# Substitutions in an antibody Fv against a bacterial lumazine-binding protein

The surface covered by this antibody on its target, a bacterial lumazine-binding protein, comprised a patch of β-strands, one face of a helix and the neighbouring loops. It mixed nonpolar side chains with asparagines, acidic residues and exposed backbone.

Target: MSIEEKIEQVIDDLIQTATTYDISKLDNIYHDKLKVVMIDIDDNVNIADKETFKNIFKSKKEAGDPPMNTWAKYHKIDVDGTNAHVLLSRKNNLSGVNQILTLSIDLLFEDNRWQVIREVIFLRPDLE

Starting Fv: VH: DVQLVESGGGLVQPGGSLRLSCTVSGISINAFAYTWVRQAPGKGLEYIGYINYDSNTEYADSVKGRFTISKDTSKNTVYLQMNSLRAEDTAVYYCARIGQFFGIYDLWGQGTLVTVSS VL: DIQMTQSPSTLSASVGDRVTITCQSSQNVLGGNFLSWYQQKPGKAPKLLIYWASNLKSGVPSRFSGSGSGTEFTLTISSLQPDDFATYYCAGLQSLFSLTFGQGTKLEIK

Structure prediction before any mutation:
Amino acid sequence: MSIEEKIEQVIDDLIQTATTYDISKLDNIYHDKLKVVMIDIDDNVNIADKETFKNIFKSKKEAGDPPMNTWAKYHKIDVDGTNAHVLLSRKNNLSGVNQILTLSIDLLFEDNRWQVIREVIFLRPDLE
Amino acid sequence: DVQLVESGGGLVQPGGSLRLSCTVSGISINAFAYTWVRQAPGKGLEYIGYINYDSNTEYADSVKGRFTISKDTSKNTVYLQMNSLRAEDTAVYYCARIGQFFGIYDLWGQGTLVTVSS
Amino acid sequence: DIQMTQSPSTLSASVGDRVTITCQSSQNVLGGNFLSWYQQKPGKAPKLLIYWASNLKSGVPSRFSGSGSGTEFTLTISSLQPDDFATYYCAGLQSLFSLTFGQGTKLEIK
């Protein structure tokens, strides 16, 4: 399995974990220094750390929300030593808004595993 | 630019019914959730209920069973149907958009006044 | 259900003053910091200022700031301007899409 295929598998596992609100598994995938930058259609910027971002999924789990959409389209996977970058599109309703996402994800190889250390997420309403 | 405009407010007798409209321009309502918030004269803001992009709704206890939120995507409009109106329902009624960031009401209409009086 | 209590209910201040408005919830707001601040002028709709306790909405002046988590939150205006005299509401996330508003704080010119 190529390193790119391993990185794709990590992101596939993240998608499965997040869309089913498995908070304890998210702790293993997300690096402790995780930053998630979210940018809405009006250029408002929200930056969340690991705990704040996990609390979004916890809130949906506590609300009894059904699993989220798992659709994803990979655009690019780059690997450079212990660093990797993934550019992908997603659809979800994490915030209660039906959205198309473009995600730039940075990964770091640390503690003998790939961990997500940064996400930059561009949020667009999904206007069917 | 996106705008929300409420209409349909007015004077109504206790026990009566009234339907408010929130017409959205500049973006389709299909992707967003919307909420109604009211403000009695001289009082604070009170959440009433929401409608999600998939038409799921939730209501505050004070209006459950009397108020219904719906939408018509072809008219890009959210509705508040108010039945069995009481004097304490007298308020300015705002519609607001639930933002793409979790837990915020990021756009508001100008409000429409409902007066329940005999 | 969460109750949100603001203090003070009314605040008199002069242009240039630093003011702080507090918001206390009866229990942790959903997610610990999903609290927002709104400004309302007479006859106008509320306007979102701050979300997730401390993030400034685009276009809001930097003299506004927010802080807090759990049950205690603050809104600070570092140097009051004439445009800032208004009523301020905090709102904590009660459920995924529902907010509970504080009773409001009226900021008046001294």

Residues are numbered sequentially along each chain, without an antibody numbering scheme. Each mutant was compared with the parent, meaning the best design up to that point. All structures and outcomes are computed predictions, and none has been checked by experiment.

## 1. Light L96S

Light L96S ranked better than the starting Fv. The leucine in CDR-L3 had only grazed target D65, whereas serine lay loosely against target S59, K60, A63 and D65. A small hydroxyl side chain probably suited these mostly polar surroundings better than a branched hydrocarbon.

Changes elsewhere may also have contributed. The backbones of heavy G99 and Q100 gained hydrogen bonds to target S95 and Q99, respectively. Heavy D106 no longer sat near the like charge of target D40, although heavy R97 lost a salt bridge to target D42. This mutant became the parent.

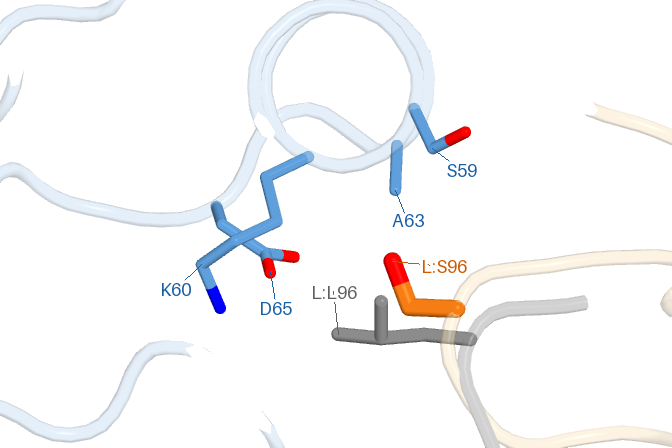
Light L96S beside target S59, K60, A63 and D65, with the old side chain gray, the new one orange and target residues blue. The close-ups each come from a single predicted structure, whose polar contacts are dashed; the description keeps to bonds found in a majority of the models.

## 2. Heavy Y53S

Heavy Y53S was predicted to improve binding. In CDR-H2, tyrosine had hydrogen-bonded to target N93 and rested against N93 and N98. Serine instead made a backbone-to-backbone hydrogen bond with target G96, touched V97 and bonded to the backbone of N98.

Heavy A33 and N52 also settled against target G96, and heavy D54 bonded to target N98, while heavy I27 and A31 lost contact with target L127 and N98, respectively. Removing the bulky ring apparently let CDR-H2 fit more closely around this loop. The substitution joined light L96S in the parent.

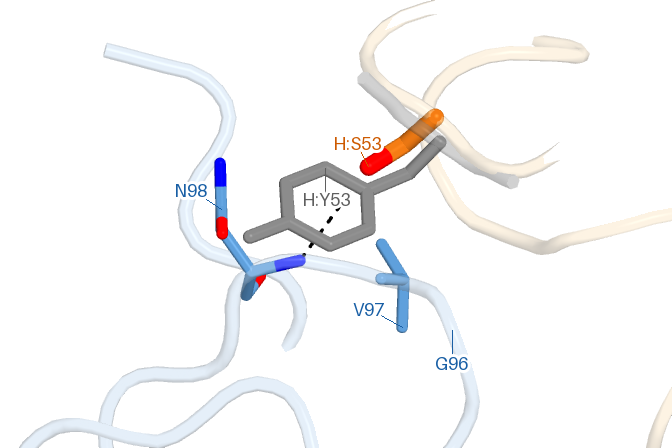
Heavy Y53S with target G96, V97 and N98, the old binder laid onto the new pose.

## 3. Light N33K

Light N33K was predicted to be severely damaging. The CDR-L1 asparagine had hydrogen-bonded to target N55 on the helix, but lysine found no stable partner. The bond from the light G31 backbone to target E62 also disappeared. A long, flexible cation seemed unable to stand in for the short amide, and the parent was kept.

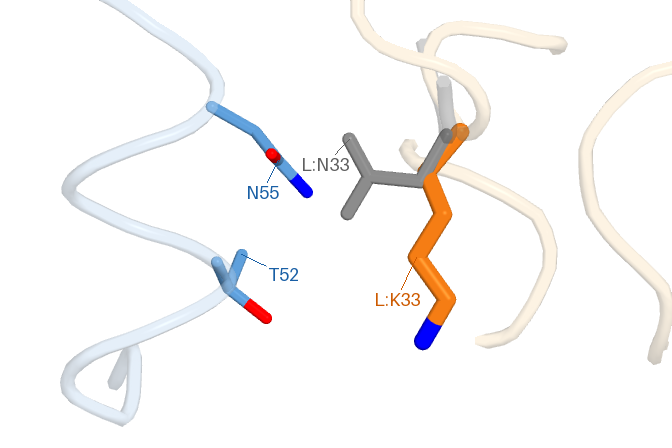
Light N33K near target T52 and N55.

## 4. Heavy F101H

With heavy F101H, the modelled interaction got weaker. This CDR-H3 phenylalanine had lain across target M38, D40, N44, V45, N46 and L123. Histidine kept M38, D40 and N46 and hydrogen-bonded to the N44 backbone, but lost V45 and L123. Despite new light-chain bonds to the target strand, heavy F102 and light G31 and N33 lost helix contacts. The smaller, more polar ring probably covered the patch less well, and it was discarded.

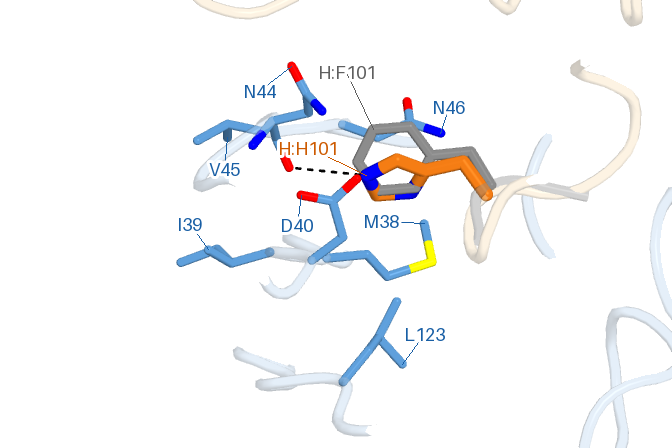
Heavy F101H among target M38, D40, N44, V45, N46 and L123.

## 5. Heavy A31V

Heavy A31V was predicted to be tolerated, ranking about level with the parent. Both alanine and valine at this CDR-H1 position touched target P125. The extra methyl groups reached no new partner, and alanine was retained.

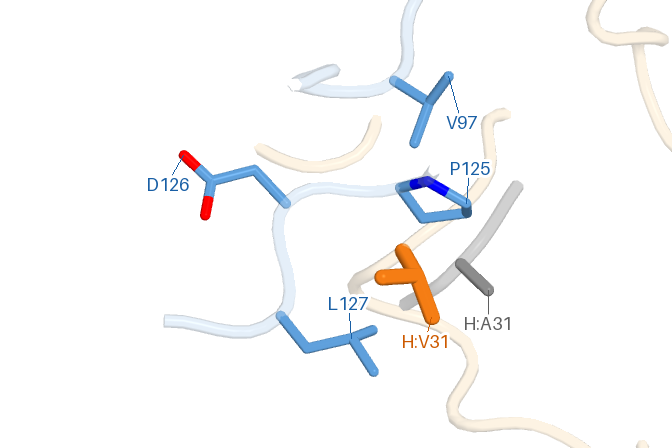
Heavy A31V near target V97, P125, D126 and L127.

## 6. Light F34Y

Light F34Y ranked far worse than the parent. In CDR-L1, phenylalanine had leaned against target N55, I56 and S59. Tyrosine hydrogen-bonded to the I56 backbone but lost the other helix residues. The bonds from light G31 to target E62 and from light N33 to target N55 were also lost, as was contact between heavy F102 and target I56. Accommodating the hydroxyl may have shifted the loop on the helix, and the substitution was dropped.

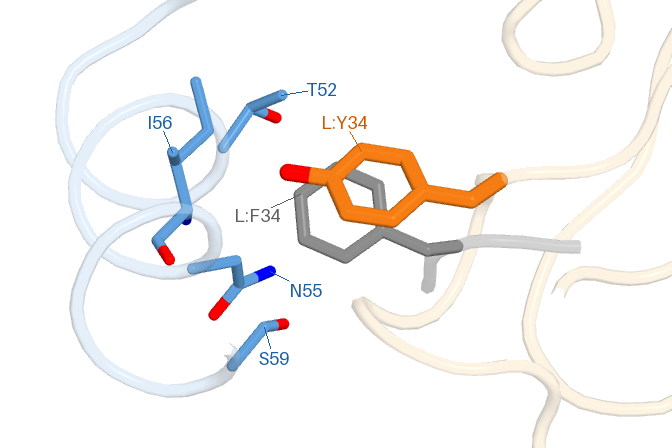
Light F34Y beside target T52, N55, I56 and S59.

## 7. Light L30T

Light L30T was predicted to destabilize the complex greatly. The CDR-L1 leucine had rested on target S59, which the shorter threonine scarcely reached. Light G31 again lost its bond to target E62, and heavy A33 left target G96. Leucine's reach may have helped to seat the loop, and it stayed in the parent.

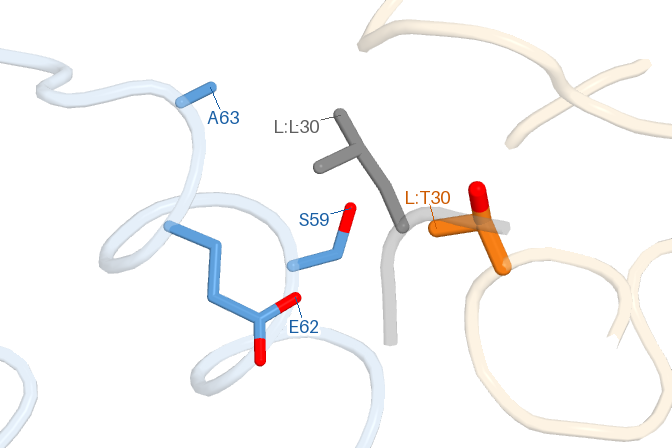
Light L30T near target S59, E62 and A63.

## 8. Heavy F32M

Heavy F32M left the modelled interaction essentially unchanged. The CDR-H1 phenylalanine had contacted target I41, whereas methionine only brushed target V97. The ring's contact therefore seemed to contribute little, and the parent was kept.

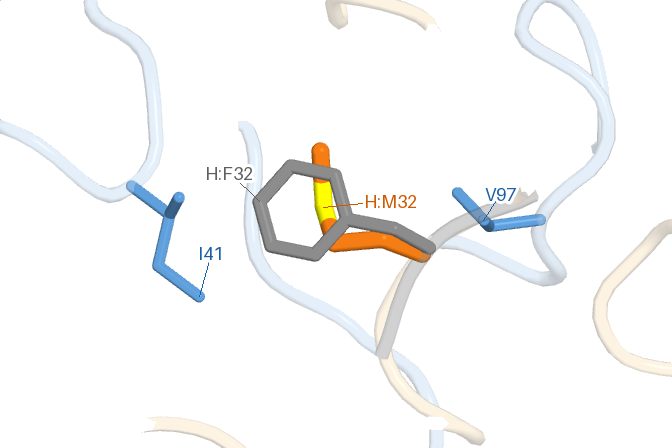
Heavy F32M with target I41 and V97.

## 9. Light Y51Q

The framework substitution light Y51Q ranked about the same as the parent. Glutamine gave up most of the tyrosine's contact with target N46. Elsewhere, light N55 gained a hydrogen bond to the backbone of target I47, while heavy S53 lost one to that of target N98. Gains and losses may have cancelled, and the substitution was not carried forward.

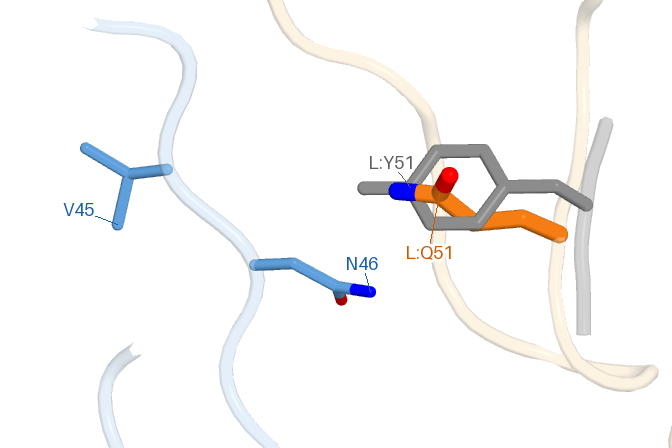
Light Y51Q beside target V45 and N46.

## 10. Heavy F101Y

Heavy F101Y was predicted to impair binding. Tyrosine preserved the ring's contacts with target M38, D40, N46 and L123 and added hydrogen bonds to the backbones of M38, N44 and N46, but it no longer packed against N44 or V45. Like histidine, it exchanged close packing for polar bonds, which may not have repaid the cost of stripping water from the groups involved. Phenylalanine was retained.

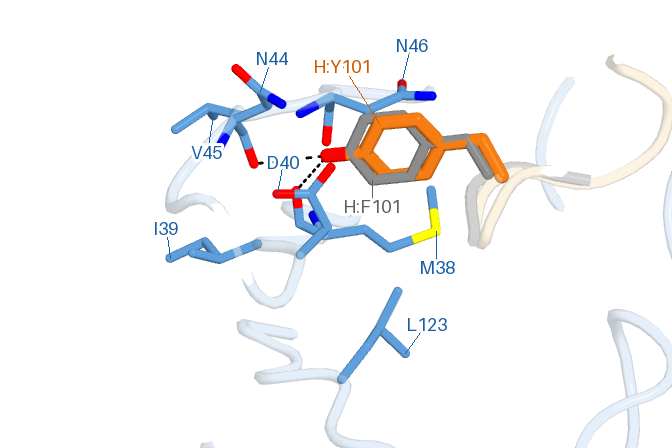
Heavy F101Y among target M38, D40, N44, V45, N46 and L123.

## 11. Light G31L

The modelled interaction got much weaker with light G31L. The backbone of this CDR-L1 glycine had hydrogen-bonded to target N55 and E62. Leucine kept the N55 bond and touched target S59, but lost E62. Across the interface, heavy A33, N52 and S53 all lost contacts with target G96, suggesting that the added bulk had shifted the whole Fv. The mutant was discarded.

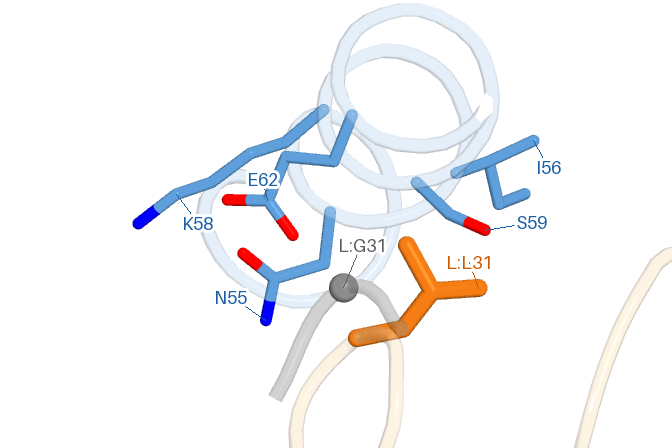
Light G31L beside target N55, I56, K58, S59 and E62.

## 12. Heavy R97L

Heavy R97L was predicted to be highly damaging. In the parent, this CDR-H3 arginine formed a salt bridge with target D42. The mutant could not be placed reliably on the target, so its contacts offered no explanation. The bridge had been absent from the improved first mutant, so arginine may also have mattered in another way, perhaps by supporting the loop's shape. It was retained.

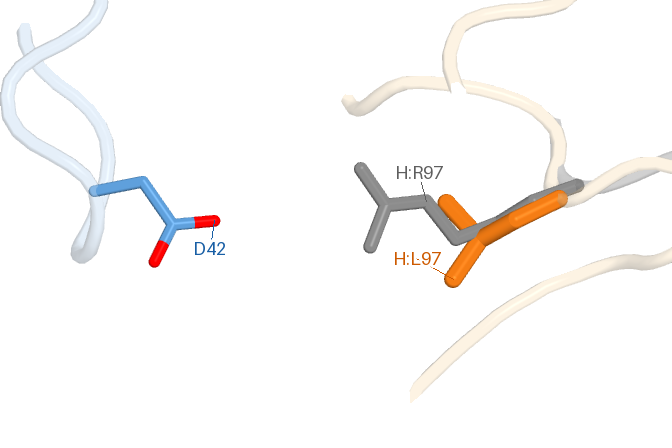
Heavy R97L with target D42.

## 13. Light N55R

Light N55R was predicted to stabilize the complex. The CDR-L2 asparagine had hydrogen-bonded to target N46. Arginine preserved that interaction and added a bond to the backbone of target I47, with no other contacts changing. Its length and hydrogen-bond donors probably let it reach further along the strand without disturbing its neighbours. This mutant became the parent.

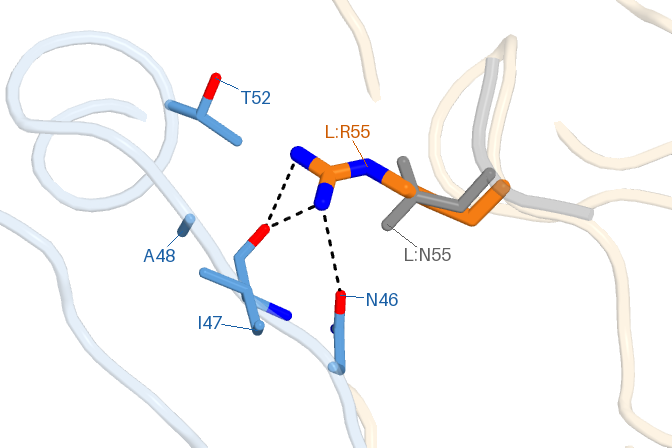
Light N55R near target N46, I47, A48 and T52.

## 14. Heavy N52D

Heavy N52D was predicted to be roughly neutral. Asparagine and the similarly shaped aspartate both lay against target G96 from this CDR-H2 position, and the new charge found no partner. Asparagine was kept.

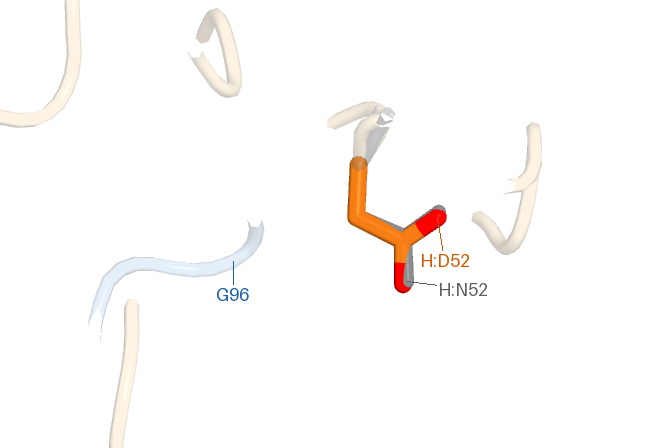
Heavy N52D beside target G96.

## The final design

The best design combined heavy Y53S with light N55R/L96S. It ranked far better than the starting Fv, and its interface was predicted with confidence. In this model, light S96 also hydrogen-bonded to target D65.

Final Fv: VH: DVQLVESGGGLVQPGGSLRLSCTVSGISINAFAYTWVRQAPGKGLEYIGYINSDSNTEYADSVKGRFTISKDTSKNTVYLQMNSLRAEDTAVYYCARIGQFFGIYDLWGQGTLVTVSS VL: DIQMTQSPSTLSASVGDRVTITCQSSQNVLGGNFLSWYQQKPGKAPKLLIYWASRLKSGVPSRFSGSGSGTEFTLTISSLQPDDFATYYCAGLQSSFSLTFGQGTKLEIK

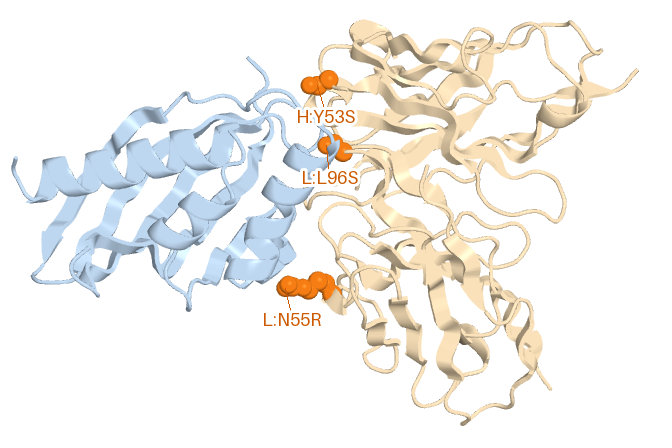
The final complex, with the target pale blue, the binder pale orange and side chains that differ from the start as orange spheres.

## What the target wanted from a binder

The predictions favored an aromatic centre, with heavy F101 on the strands around target M38 and light F34 on the helix at target I56. Phenylalanine outranked every polar ring tried at these positions. Heavy F102 and light W52 also contacted the helix but were never varied. In CDR-L1, the favored residues were leucine at light 30, glycine at 31 and asparagine at 33. Every substitution tried in that loop lost the backbone bond to target E62 and ranked far worse.

Around this centre, the predictions favored polar side chains of suitable length: serine at heavy 53 against the target G96–N98 loop, serine at light 96 near target D65, and arginine at light 55 reaching target N46 and I47. Heavy 31, 32 and 52 and light 51 each accepted the alternative tried, without gain. The changes to avoid were disturbing CDR-L1, replacing heavy R97 with leucine, and trading snug aromatic packing for extra hydrogen bonds.